# Tuning an antibody Fv against F1RD40, swap by swap

The target, UniProt F1RD40: FNISVQSGYEAISQELCVVTCLKDLTSVVDIKTSSRPAMIGSLTDGSTETFWESGDEDKNKTKSITISCVKGINASYVSVHVDNSRDIGNKVTSMIFLCGKAVEDLCRIKQIDLDSRHMGWVTSELPGGDHHVIKIELKGPENTLRVRQVKVLGWKEGESIKIAGQISASVAQQKNCEA

The starting Fv: VH: QVQLVQSGAEVKKPGASVKVSCKASGYTFTSYDIHWVRQATGQGLEWMGWMNPYSGNTYYAQKFQGRVTMTRNTSISTAYMELSSLRSEDTAVYYCAREGFSDPYFDYWGQGTTVTVSS VL: QSVLTQPPSVSAAPGQKVTISCSGSSSNIGDKYVHWYQQLPGTAPKLLIYDNNVRPSGIPDRFSGSKSGTSATLGITGLQTGDEADYYCATYDSSLSAGVVFGGGTKLTVL

Binder residues are marked HC (heavy chain) or LC (light chain) and numbered sequentially along each chain. All structures were computer models, and their effects on binding were predicted, not measured.

The site was rich in charge. In the starting model, HC D33 and HC E99 formed salt bridges with target K59, HC E99 also reached target K61, and HC W50 lay against target K59 and N60. LC K32, Y92 and S94 gathered around the target's acidic D56 and E57, while LC D31 paired with target R36.

## Trial 1: LC D51H

Predicted binding after LC D51H was far weaker. The CDR-L2 aspartate had only grazed target K32, yet with histidine the Fv could not be placed reliably. A negative charge near that lysine probably mattered more than the faint contact suggested.

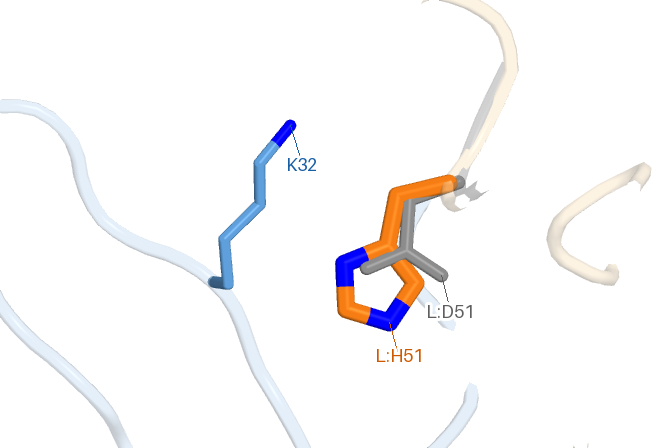
LC D51H near target K32, with the old side chain in gray, the new one in orange and the target in blue. Each close-up shows one of several predicted models, with close polar atoms joined by dashes; the discussion ignores those that don't recur across predictions.

## Trial 2: HC N57Y

The model said HC N57Y greatly weakened the interface. The CDR-H2 asparagine had brushed target N60, and tyrosine left no dependable binding arrangement. The ring may have been too bulky for this spot.

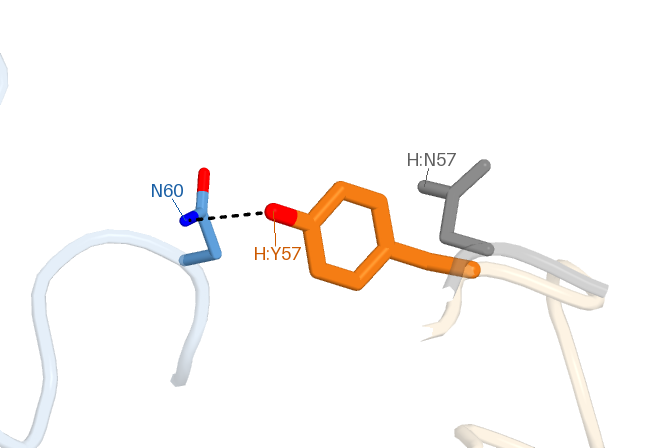
HC N57Y beside target N60.

## Trial 3: LC K32R

Against the running best, LC K32R was predicted to make a much poorer binder. The CDR-L1 lysine had bridged to target D56 and E57 while sitting close to the positive target R36. Arginine kept the charge, but the complex became uncertain, perhaps because its broader tip fitted poorly among those neighbours.

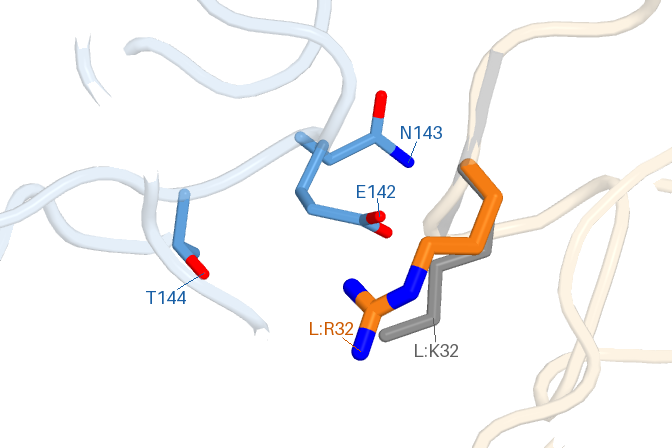
LC K32R, with the old binder laid onto the new pose and target E142, N143 and T144 drawn.

## Trial 4: HC D33E

HC D33E, in CDR-H1, strongly disfavored modelled binding. Aspartate had formed a salt bridge with target K59, whereas glutamate gave no trustworthy placement. With the charge unchanged, the extra methylene was the likely problem.

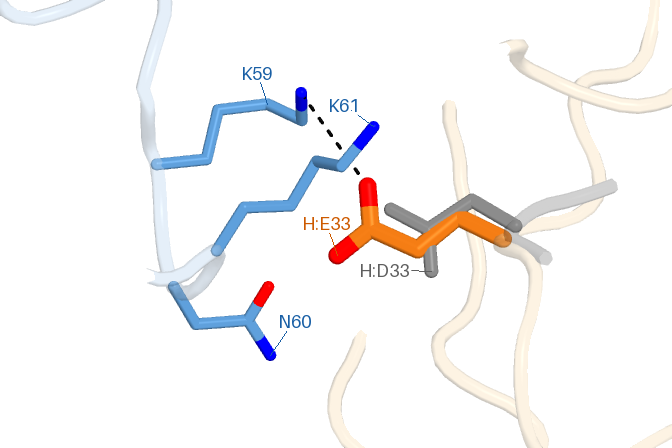
HC D33E with target K59, N60 and K61.

## Trial 5: HC N57D

Computed binding after HC N57D was slightly stronger, and this variant became the running best. Both side chains only skimmed target N60, so the contacts did not explain the gain. Aspartate kept asparagine's size, and its charge may have suited the flanking target K59 and K61.

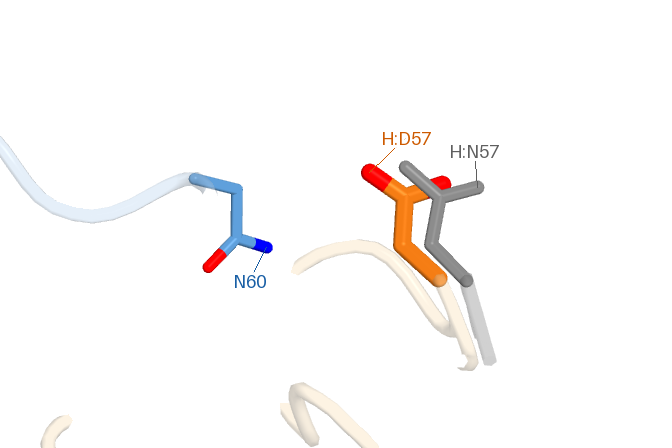
HC N57D beside target N60.

## Trial 6: HC D103A

According to the model, HC D103A weakened the interface severely. The CDR-H3 aspartate had made only marginal contact with target S34 and K61, but alanine left the Fv's position unresolved. Those contacts hardly explained the loss; possibly the loop needed a larger or more polar side chain here.

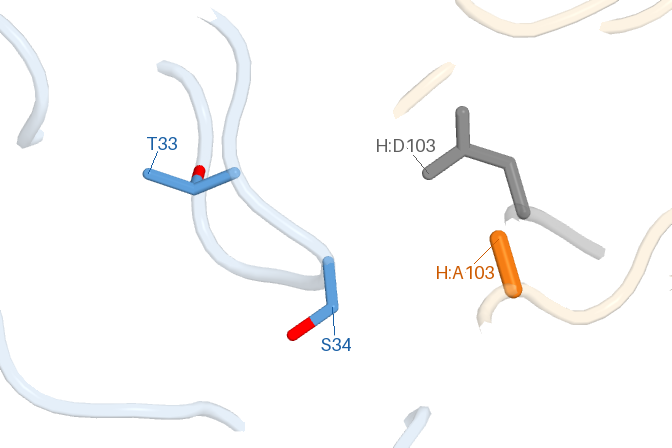
HC D103A with target T33 and S34.

## Trial 7: HC D33F

HC D33F was expected to leave the Fv a far poorer binder than the running best. Phenylalanine could not replace the salt bridge to target K59, and no convincing complex emerged. Taken with the glutamate result, this suggested a need for both negative charge and short reach.

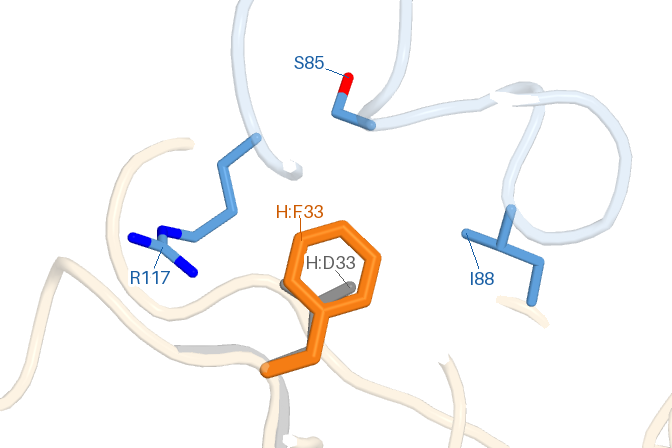
HC D33F, with the old binder laid onto the new pose and target S85, I88 and R117 drawn.

## Trial 8: LC Y92Q

Within CDR-L3, LC Y92Q heavily disfavored predicted binding. Tyrosine had rested against target D56 and E57, and with glutamine the binding geometry was in doubt. A flexible amide apparently could not stand in for a broad, flat ring.

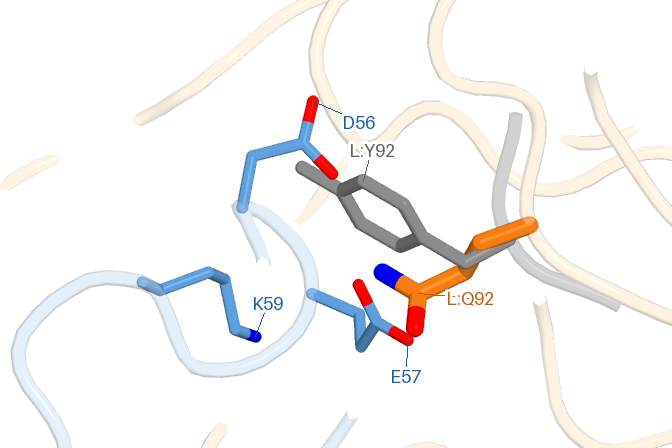
LC Y92Q with target D56, E57 and K59.

## Trial 9: LC Y92W

Binding after LC Y92W was predicted to be stronger, and the swap joined HC N57D in the running best. Tryptophan preserved the packing against target D56 and E57, extended it to target K59, and added a hydrogen bond to target D56. The larger ring and its NH donor plausibly accounted for the gain.

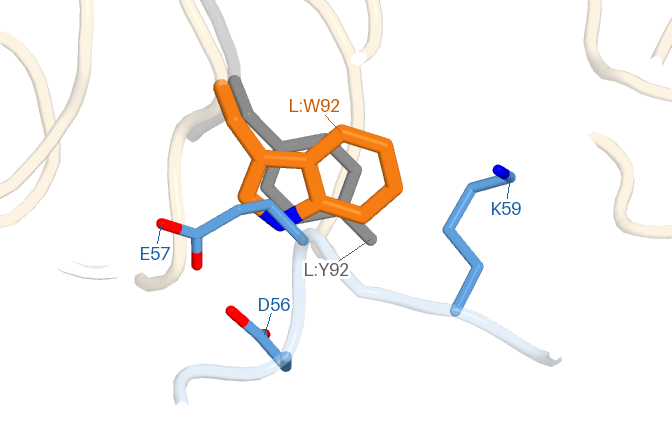
LC Y92W with target D56, E57 and K59.

## Trial 10: HC S102N + LC V54L

The model said HC S102N + LC V54L left the interface about as strong as before, so neither swap was kept. HC N102 settled against target S34, which serine had only brushed, while LC L54 lost valine's faint contact with target K32.

Elsewhere, HC D57 gained a hydrogen bond to target N60 as HC W50 lost contact with it, and HC F101 and P104 met target K135 and E57, respectively. Added contacts thus did not guarantee a better prediction.

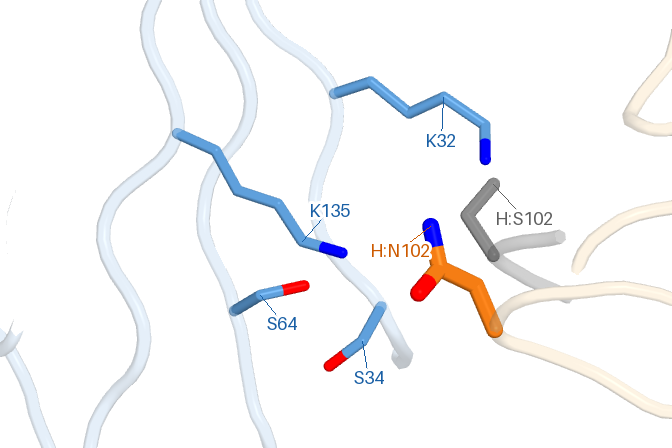
HC S102N with target K32, S34, S64 and K135.

## Trial 11: HC N52S + LC W92L

Against the running best, HC N52S + LC W92L was predicted to give a much poorer binder. HC N52 had lain at the fringe of target N60, and LC W92 had covered target D56, E57 and K59. The variant could not be positioned with any certainty. Losing the ring was the likelier cause, given LC Y92Q, but neither swap was tested alone.

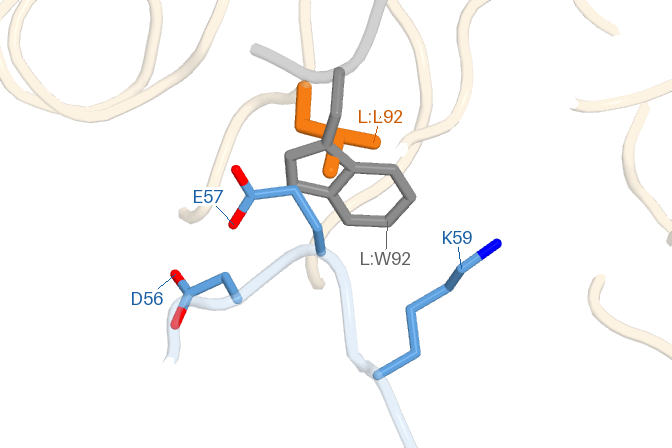
LC W92L with target D56, E57 and K59.

## Trial 12: HC S102D + HC D103Y

HC S102D + HC D103Y, both in CDR-H3, favored computed binding and were carried forward. The old residues had scarcely reached target S34 and K61. Now HC D102 formed a salt bridge with target K32, and HC Y103 leaned on target E57 and hydrogen-bonded to it.

HC D57 gained a hydrogen bond to target N60, while HC W50 lost its packing there and LC Y33 lost its bond to the backbone of target T33. Moving the acid along the loop and adding a polar ring may have matched the surface better, though neither swap could be credited separately.

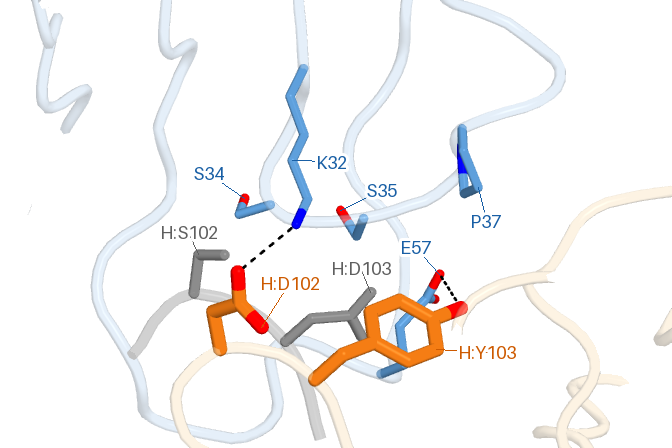
HC S102D + HC D103Y with target K32, S34, S35, P37 and E57.

## Trial 13: LC V54K

Modelled binding after LC V54K was stronger, and the swap entered the running best. The CDR-L2 valine had made no consistent contact, whereas lysine formed a salt bridge with target D30, probably helped by its length as well as its charge. HC W50 also regained target N60, and HC F101 added a backbone hydrogen bond to target K32 and contact with target T66.

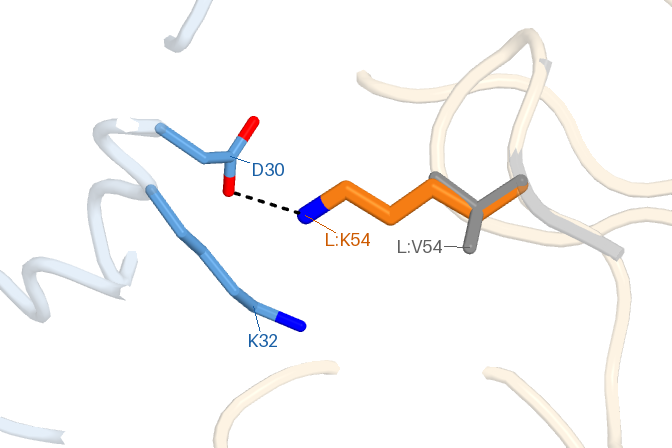
LC V54K, with the old binder laid onto the new pose and target D30 and K32 drawn.

## Trial 14: HC N52H

In the model, HC N52H left the interface essentially intact, and the running best stood. Histidine, like asparagine, made only glancing contact with target N60, so it seemed to offer nothing new.

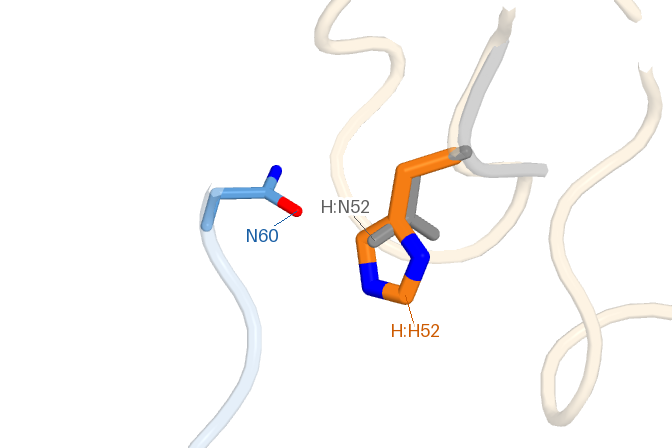
HC N52H beside target N60.

## Trial 15: LC D31F

LC D31F was predicted to make a poorer binder than the running best and was dropped. Phenylalanine traded the salt bridge with target R36 for contact with target A38. LC K32 escaped the like charge of target R36 but lost its bridge to target D56. HC P104 parted from target E57, while HC D57 gained packing against target N60. The new contacts apparently could not repay the lost charge pairing.

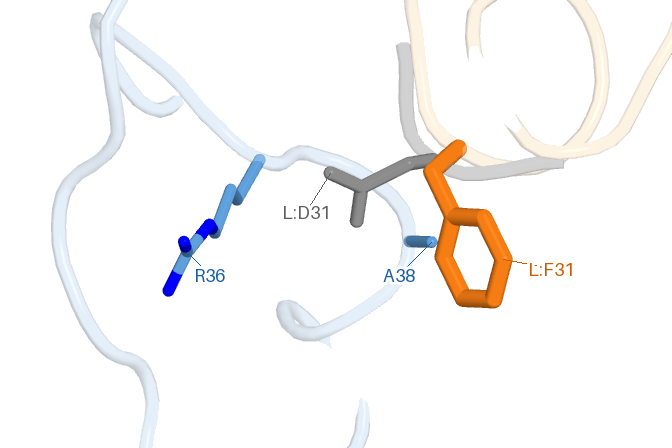
LC D31F with target R36 and A38.

## The best design and what the target wants

The overall best combined HC N57D + HC S102D + HC D103Y + LC V54K + LC Y92W. It was predicted to bind far better than the start, with a confidently modelled interface.

Its sequence: VH: QVQLVQSGAEVKKPGASVKVSCKASGYTFTSYDIHWVRQATGQGLEWMGWMNPYSGDTYYAQKFQGRVTMTRNTSISTAYMELSSLRSEDTAVYYCAREGFDYPYFDYWGQGTTVTVSS VL: QSVLTQPPSVSAAPGQKVTISCSGSSSNIGDKYVHWYQQLPGTAPKLLIYDNNKRPSGIPDRFSGSKSGTSATLGITGLQTGDEADYYCATWDSSLSAGVVFGGGTKLTVL

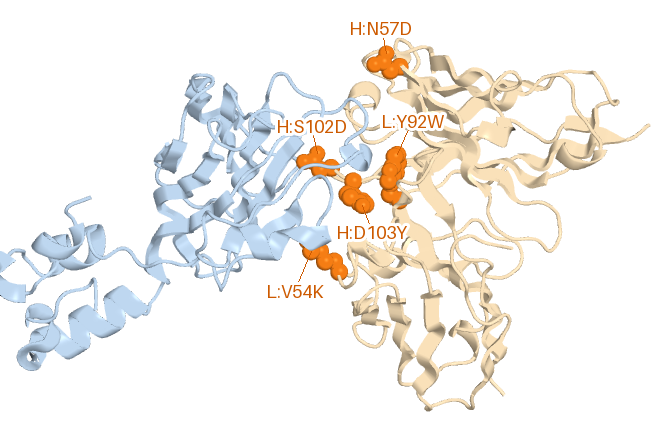
The final complex, with the target in pale blue, the binder in pale orange and the side chains changed from the start as orange spheres.

The predictions favored matching charges across the site: aspartates at HC 33, LC 31 and LC 51 for target K59, R36 and K32, respectively, lysine at LC 32 for target D56 and E57, and lysine at LC 54 for target D30. Aspartate was slightly preferred at HC 57, beside target N60.

They also favored aromatic rings able to hydrogen-bond, namely LC W92 at target D56 and HC Y103 at target E57. The latter was tested only alongside HC D102, which in the final model engaged target S64 and K135 instead of target K32. HC W50, HC E99, HC F101, LC Y33 and LC S94 also supported the interface but were never varied.

The predictions argued against lengthening the charged side chains at HC 33 and LC 32, removing the acids at LC 31 and LC 51, placing a bulky ring at HC 57, trimming HC 103 to alanine, or giving up the ring at LC 92.